MarR family regulator (Actinomycetes): minibinder edit log

The target is a DNA-binding MarR family transcriptional regulator from Actinomycetes, and the binder is an 85-residue minibinder.

Target sequence: MNDDPVDRLIASWDQELPEVLYPSSELTKRILVLSGLLNETTRRVLRDLELTTAEFDVIVSLRRSGTPYRQKPSDLSRSLLLSTGGTSNVTNQLVRRGLVVREPDPADGRGTQIRLTDEGIALAEKAVKASSAAHHELWAGLPDEVVEQATAALRKLQA

Starting binder sequence: SGRPPTMEEIREKFEEFVEALGEADEEEKKRLKAEFKKILREFVRNRLAGDPELAEFFIRLLFSEIDMMEGPGDNQQFLNLLGLL

This is the structural model for those sequences.
């Protein structure tokens, strides 16, 4: 049997302080490590595309919202769990890169909306396609039924 | 000084690091990241001294989280991974 990192981490705790291990501890640790591996994969893709995580989140949110790929800054902040200042800073970066524009909000004379440019649409699509493919590759060596069983179990945990 | 930092000390240094990162320009961000990575590598290697391969695995994941940081904010993934140690 080839012990993986979580097996070894649990063995270390079993030796040093076994009372911190519960029957569910393996599940918790496996979820956190898998999340880290997915995040590492995403960040590698974004680095190759010269996108920060915050830039990626904004342009993908705009792309996902459907034509005309436009949202209020407040909706982006809420959707992305960013501060208002954080959203403004990222938006300024995207405007400078020609990936989004600010437009007047016709329903609010003092408000603005943020919209993807054609270049922003192309980059958002490229980025989500590349990250999705990279995530798929993490699982591609596994039998389909293993992935399906894991998915079914995770759906029950979220119920 | 000669003993490795505790988990609490690493968390304090991380808080200082992210605060400084939020005020830094891009050149300074690179320097701050390199400094914190050095401290973090020593911490992880000492914490997992009995399993260097495991230590390097966690260093890889933790460094990936640091590389994309811009300041205070959404750093919970780093803290979650760190908390496994």
């Amino acid at each position: 049997m080839n012990d993986d990192p979580v097996d070894r981490l649990i063995a270390s705790w079993d030796q040093e302080l076994p009372e911190v291990l519960y029957p569910s501890s393996e599940l918790t640790k496996r979820i956190l490590v898998l999340s880290g591996l997915l995040n590492e994969t995403t960040r590698r893709v974004l680095r190759d595309l010269e996108l920060t995580t915050a830039e990626f989140d904004v342009i993908v949110s705009l792309r996902r919202s459907g034509t005309p790929y436009r949202q209020k800054p407040s909706d982006l902040s809420r959707s992305l769990l960013l501060s208002t200042g954080g959203t403004s800073n990222v938006t300024n970066q995207l405007v400078r890169r020609g990936l989004v524009v600010r437009e007047p909000d016709p329903a609010d004379g003092r408000g603005t909306q943020i919209r993807l440019t054609d270049e922003g649409i192309a980059l958002a699509e490229k980025a989500v396609k590349a990250s999705s493919a990279a995530h798929h590759e993490l699982w591609a060596g596994l039998p389909d039924e293993v992935v399906e069983q894991a998915t079914a179990a995770l759906r029950k945990l979220q119920a | 000084s000669g003993r490795p930092p505790t988990m609490e000390e690493i968390r304090e240094k991380f808080e200082e690091f992210v605060e400084a990162l939020g005020e830094a320009d891009e050149e300074e961000k690179k320097r701050l990241k390199a400094e914190f990575k050095k401290i973090l590598r020593e911490f992880v290697r000492n914490r997992l001294a009995g399993d260097p391969e495991l230590a390097e695995f966690f260093i890889r994941l933790l460094f990936s989280e640091i590389d994309m940081m811009e300041g205070p904010g959404d750093n919970q993934q780093f803290l979650n991974l760190l908390g496994l140690l």

Every structure and every verdict on binding below is computed from a modelled interface; none of it has been measured.

Trial 1. Looked at S64N today. S64 sits in the binder's helix 3, where it rests against the target's E40. Predicted call: enhances binding. N64 keeps E40 and also reaches the target's R43, while the binder's F58 picks up L9 and its L61 lets go of E40. The likely reason is size: asparagine is longer than serine and has more to offer a polar patch. S64N joins the parent sequence.

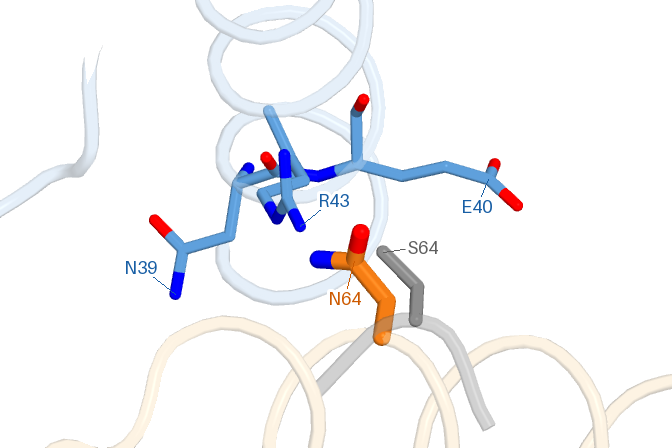
S64N in close-up, old side chain gray and new one orange, with the target's N39, E40 and R43 in blue. Throughout, dashed lines are the polar contacts of just the one model drawn; the text goes by what most predictions agree on, which may be fewer bonds.

Trial 2. The edit is E65Q, next door in helix 3. E65 hydrogen-bonds to the target's N39 and lies against it. Bottom line on E65Q: binding predicted to be unaffected. That is a little surprising, because Q65 only grazes N39, and the binder's Q77 also loses its hydrogen bond to the backbone of the target's L32. The contacts don't explain why the prediction holds steady. The parent sequence keeps E65.

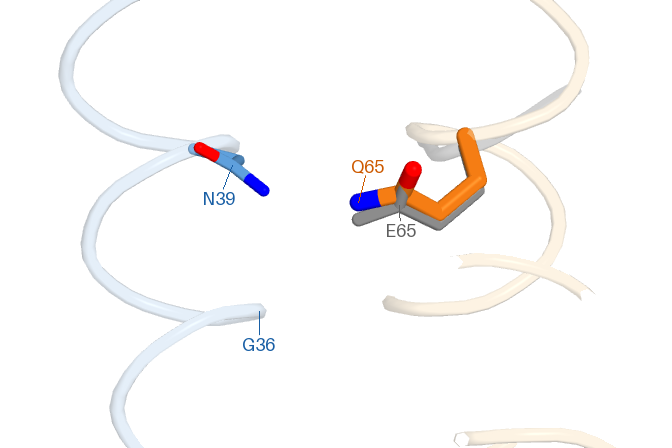
E65Q in close-up, with the target's G36 and N39.

Trial 3. The edit is E26D, in helix 2, where E26 makes only slight contact with the target's Q93. Owing to E26D, the modelled complex stays much as before. D26 has no lasting contact with the target. Aspartate carries the same charge on a shorter side chain, so it probably falls short of Q93, but there was little contact to lose. The parent sequence is unchanged.

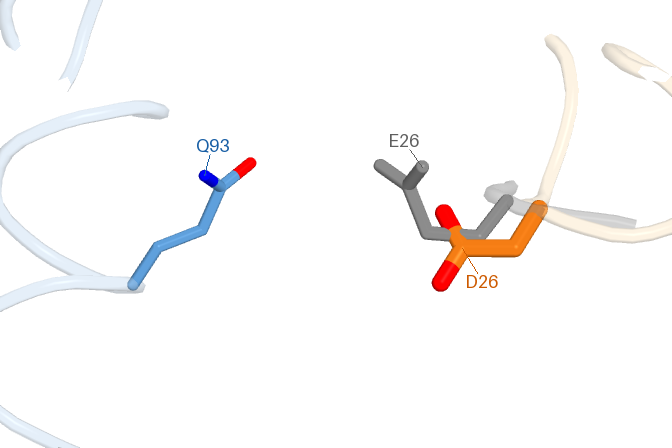
E26D in close-up, with the target's Q93.

Trial 4. Looked at L81I today. The binder's L81 is in helix 4, against the target's L32. Predicted call: does nothing to binding. I81 touches L32 and G36 only lightly, while the binder's L61 gains contact with G36. Leucine and isoleucine are equally greasy and the same size, which probably explains the small effect. L81 stays in the parent sequence.

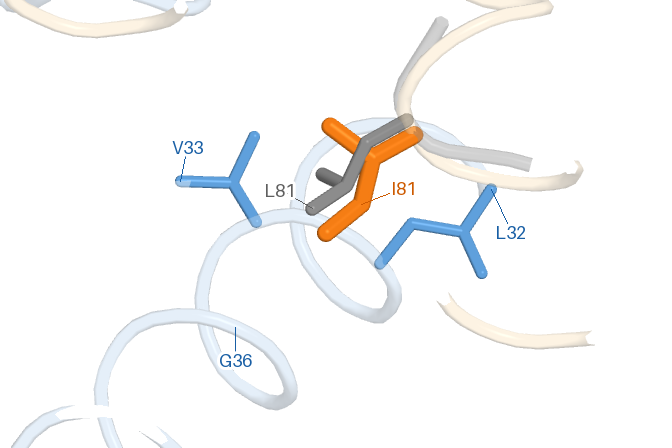
L81I in close-up, with the target's L32, V33 and G36.

Trial 5. The edit is L84M, near the end of helix 4. L84 lies against the target's K29 and L32, and its backbone hydrogen-bonds to W13. Bottom line on L84M: improved binding, as predicted. M84 keeps all of these contacts and adds none of its own. The changes are elsewhere: the binder's L61 meets G36 and its E70 meets A54. Methionine is greasy like leucine but more flexible, which may let the neighbours settle, though the contacts don't prove it. L84M is carried forward.

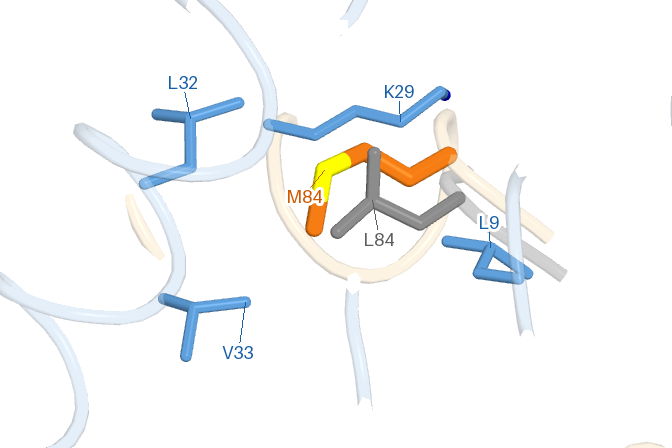
L84M in close-up, with the target's L9, K29, L32 and V33.

Trial 6. The edit is L85S, at the binder's last residue, where L85 brushes the target's L9 and W13. Owing to L85S, the complex weakens in the prediction. S85 has no steady contact with the target. M84 gains L9, but L54 loses R8, F58 loses V33 and the binder's L81 loses L32. Serine is small and polar, so it is probably a poor stand-in for leucine beside greasy residues. The parent sequence keeps L85.

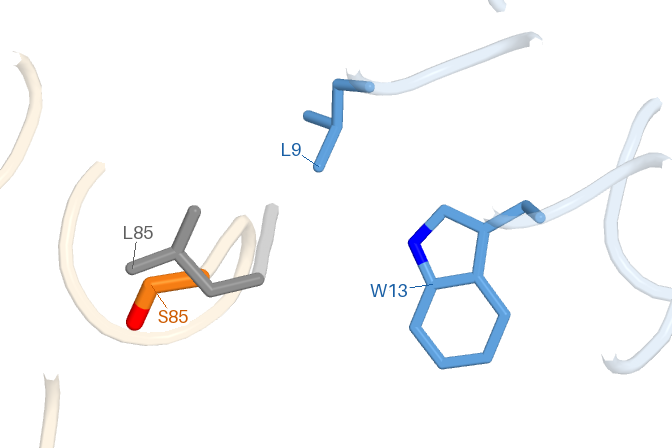
L85S in close-up, with the target's L9 and W13.

Trial 7. Looked at F57R today. F57 is in helix 3, set against the target's P5, V33 and L37. Predicted call: reduces binding, and by a large margin. With R57 in place, the model no longer finds a placement it can trust, so there are no new contacts to read. The likely problem is a positive charge where the target offers nonpolar side chains. F57 stays.

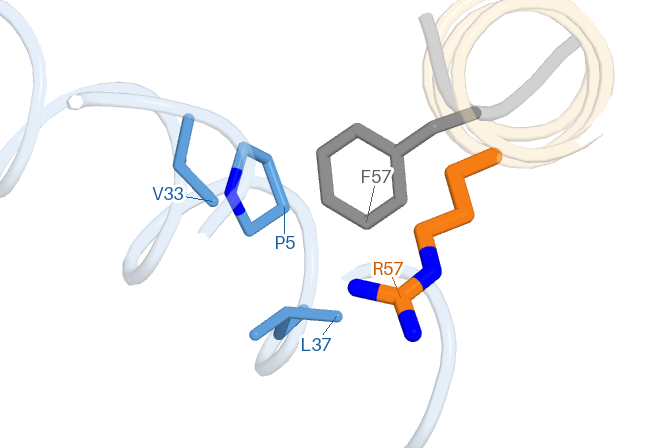
F57R in close-up, with the target's P5, V33 and L37.

Trial 8. The edit is D51Y, in the loop before helix 3. D51 forms a salt bridge with the target's R8. Bottom line on D51Y: poorer binding is predicted. Y51 rests against S12 instead, and the salt bridge is gone. Tyrosine has no negative charge to pair with R8, and the contact with S12 apparently doesn't make up for it. The parent sequence keeps D51.

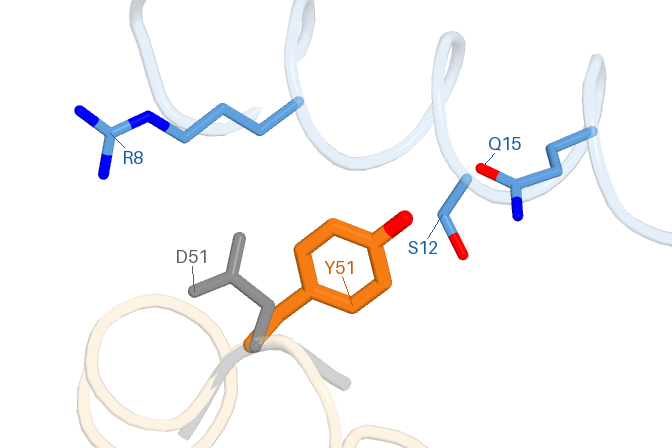
D51Y in close-up, with the target's R8, S12 and Q15.

Trial 9. The edit is F58R, in helix 3, where F58 lies against the target's L9 and V33. Owing to F58R, the complex weakens drastically in the prediction. As with F57R, the modelled placement stops being reliable, so no contacts can be read for R58. A charged side chain facing leucine and valine is the probable cause. F58 stays.

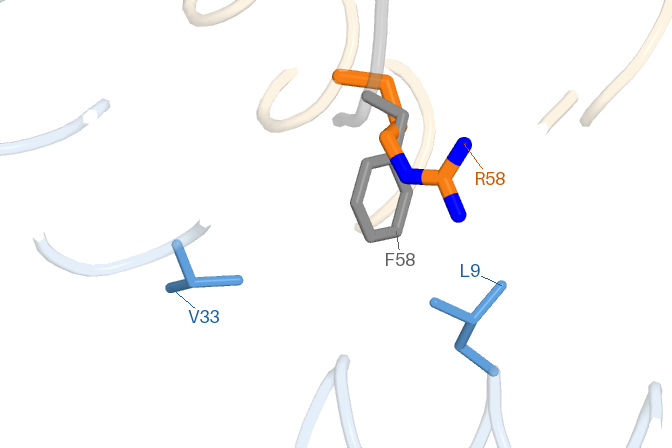
F58R in close-up, with the target's L9 and V33.

Trial 10. Looked at a pair of edits today, G50K and M68G. G50, in the loop before helix 3, has no steady contact with the target; M68, in helix 3, lies against the target's N39, R43 and T53. Predicted call: the pair enhances binding. K50 forms a salt bridge with E16, a natural match of opposite charges. G68 keeps only a light touch on R43, but N64 and the backbone of D67 now hydrogen-bond to R43, while E70 loses A54. The edits came together, so neither can be given the credit. Both enter the parent sequence.

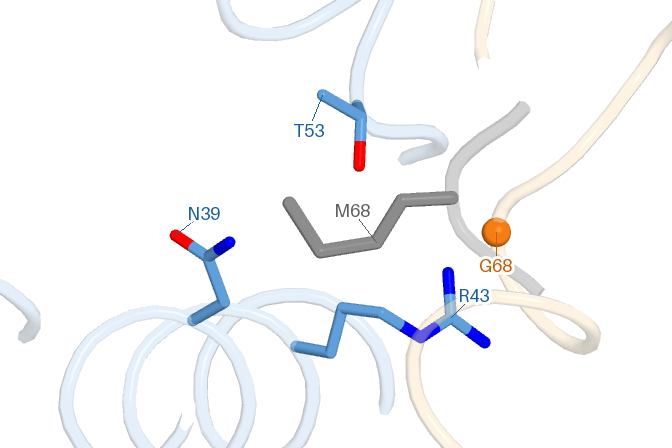
M68G in close-up, with the target's N39, R43 and T53.

Trial 11. The edit is G83S, in helix 4, at a position with no steady contact with the target. Bottom line on G83S: binding is predicted to be unaffected. S83 makes no steady contact either, and the one gain is the binder's L61 meeting V33. A small side chain that doesn't reach the target would be expected to matter little. The parent sequence keeps G83.

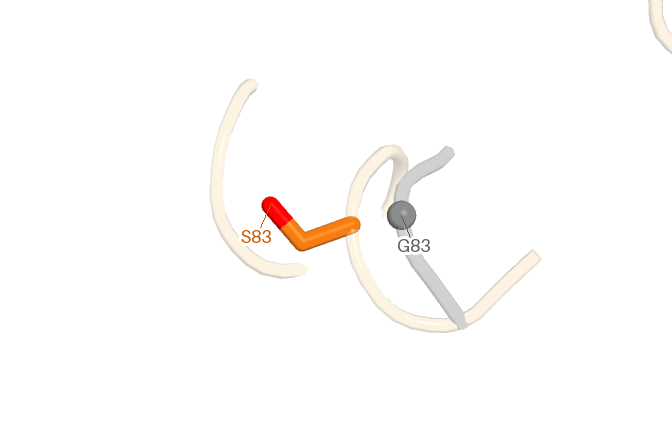
G83S in close-up, with no target residue near enough to be drawn.

Trial 12. The edit is N64S, which returns helix 3 to its original residue. N64 lies against the target's E40 and R43 and hydrogen-bonds to R43. Owing to N64S, the predicted complex stays intact as before. S64 still meets E40 and hydrogen-bonds to R43, and E65 adds a salt bridge to R43 as D67 loses its backbone hydrogen bond there. Other polar contacts with R43 may be covering for the shorter side chain. Asparagine therefore seems to matter less here than it did in trial 1. N64 stays.

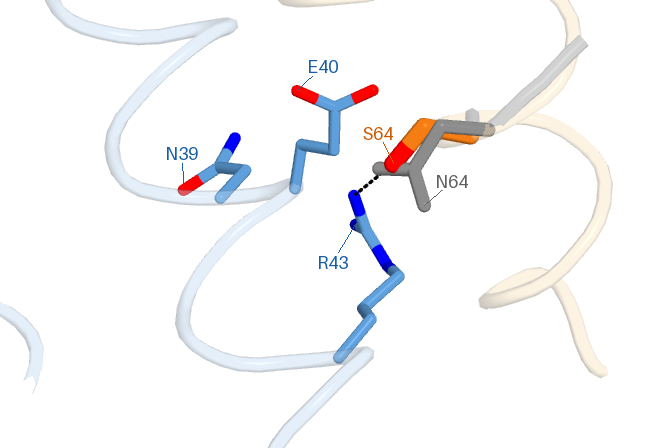
N64S in close-up, with the target's N39, E40 and R43.

Trial 13. Looked at D74N and Q77L together today. D74, in the loop before helix 4, has no steady contact with the target; Q77, in helix 4, hydrogen-bonds through its side chain to the backbone of the target's L32. Predicted call: the pair enhances binding. L77 gives up that hydrogen bond and lies against L32 and S35, N74 grazes the target's L81, and E70 regains A54. Greasy contact between L77 and L32 is a plausible contributor, but the edits aren't separated. Both are carried forward.

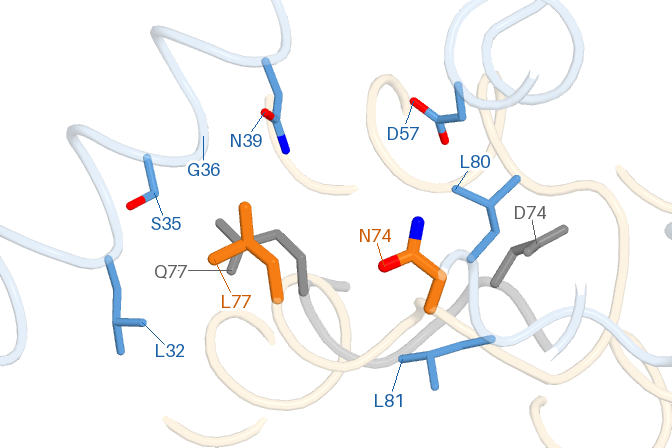
Q77L and D74N in close-up, with the target's L32, S35, G36, N39, D57, L80 and L81.

Trial 14. The edits are F57H and N74K. F57 lies against the target's P5, V33 and L37, and N74 only grazes the target's L81. Bottom line on F57H with N74K: poorer binding is predicted. K74 gains a salt bridge with D57 and M84 gains L9, but H57 keeps only P5. Histidine is more polar than phenylalanine and probably suits V33 and L37 less well, though the pairing leaves each edit's share unknown. The parent sequence keeps F57 and N74.

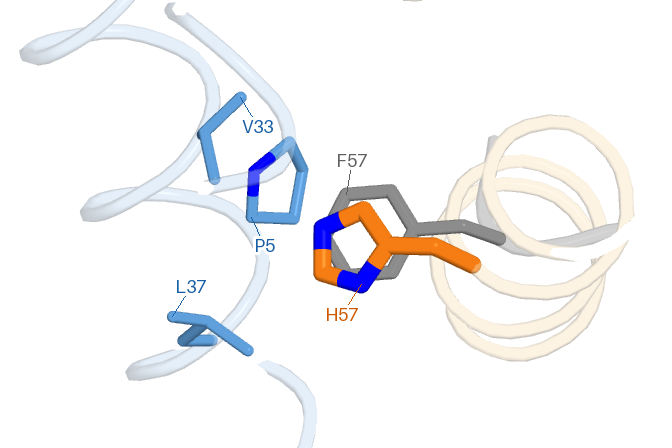
F57H in close-up, with the target's P5, V33 and L37.

Trial 15. The edit is F57I, at the same helix 3 position, with F57 again touching the target's P5, V33 and L37. Owing to F57I, the complex weakens in the prediction. I57 holds P5 but loses V33 and L37, and F58 loses V33 too, while M84 gains L9. Isoleucine is greasy but smaller than phenylalanine and has no ring, so it probably covers less of this patch. F57 stays.

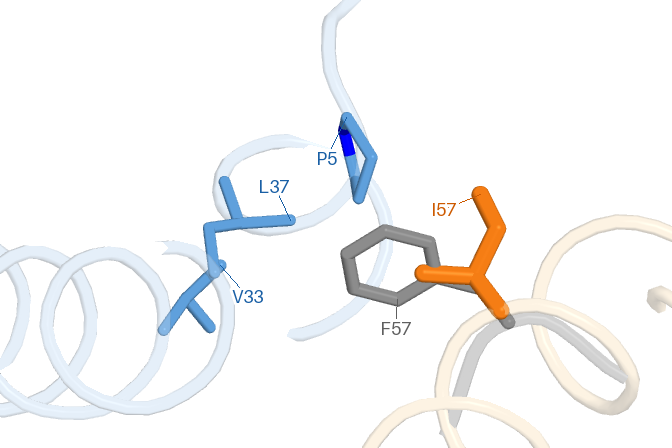
F57I in close-up, with the target's P5, V33 and L37.

Trial 16. Looked at E53D and L54E together today, at the start of helix 3. E53 forms a salt bridge with the target's R8, and L54 lies against P5, R8 and L9. Predicted call: the pair reduces binding. D53 hardly reaches R8. E54 stays near P5 and R8 and hydrogen-bonds to the backbone of L9, and F58 gains P5, but the salt bridges from K50 to E16 and from D51 to R8 both disappear. Aspartate's shorter side chain may explain the weaker hold of residue 53, but the overall loss can't be assigned to either edit. The parent sequence keeps E53 and L54.

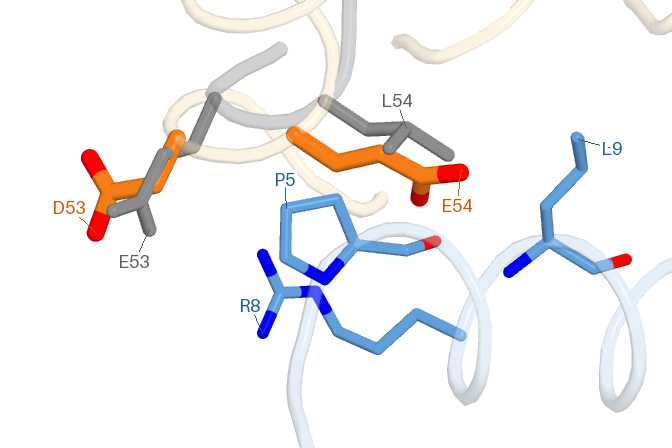
L54E and E53D in close-up, with the target's P5, R8 and L9.

Trial 17. The edit is F58H, in helix 3, where F58 lies against the target's L9 and V33. Bottom line on F58H: poorer binding is predicted. H58 has only a faint contact with L9 and none with V33, while M84 moves onto L9. Histidine keeps a ring but is more polar, which probably suits this greasy spot less. F58 stays.

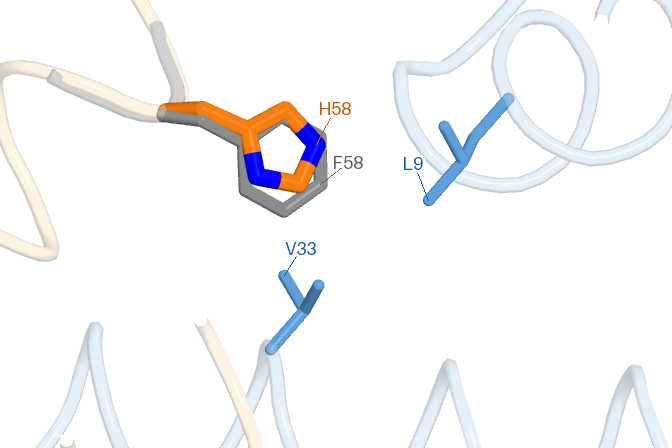
F58H in close-up, with the target's L9 and V33.

Trial 18. The edit is E70Y, in the loop after helix 3, where E70 touches only the target's A54. Owing to E70Y, the complex strengthens in the prediction. Y70 lies against T53, A54, D57, L80 and L82 and hydrogen-bonds to D57. Elsewhere, E23 hydrogen-bonds to S83, E26 meets Q93 and the binder's L61 meets E40. Tyrosine probably helps by pairing a large aromatic surface with the ability to hydrogen-bond. E70Y joins the parent sequence.

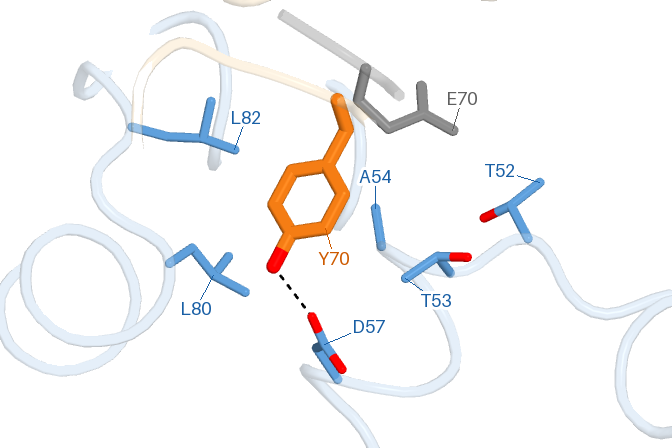
E70Y in close-up, with the target's T52, T53, A54, D57, L80 and L82.

The last parent sequence is the best of the run, and it is predicted to bind far better than the starting binder. It carries G50K, S64N, M68G, E70Y, D74N, Q77L and L84M.

Final binder sequence: SGRPPTMEEIREKFEEFVEALGEADEEEKKRLKAEFKKILREFVRNRLAKDPELAEFFIRLLFNEIDGMYGPGNNQLFLNLLGML

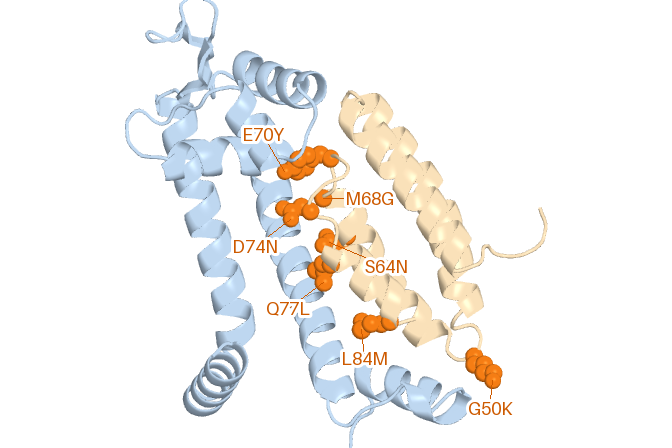
The whole final complex, target pale blue and binder pale orange, with the side chains that differ from the start as orange spheres.

What the predictions favor for this target is a greasy core with matched charges around it. At the core, positions 57 and 58 face the target's P5, L9, V33 and L37. Both favor phenylalanine: arginine is heavily penalised at either, histidine does worse at 58 and, alongside N74K, at 57, and isoleucine falls short at 57. Helix 4 adds greasy contact around L32 through L77, L81 and M84. Methionine is favored over leucine at 84, isoleucine does about as well as leucine at 81, and a greasy residue is worth keeping at 85. L77 arrived with D74N, so its own value is less certain.

Around the core, the target's R8 calls for acids: D51 matters, and E53 and L54 look worth keeping, though those two were only changed together. K50 pairs with E16, but its benefit is not separated from that of M68G. Near E40 and R43, position 64 accepts small polar residues, with asparagine clearly favored only in the earlier parent sequence. R60 pairs with E40 in the model but was never varied. At position 70, tyrosine is favored over glutamate, beside T53, A54, D57, L80 and L82. The main things to avoid are charge in the greasy core, smaller or more polar stand-ins for its phenylalanines, and the loss of the acid facing R8.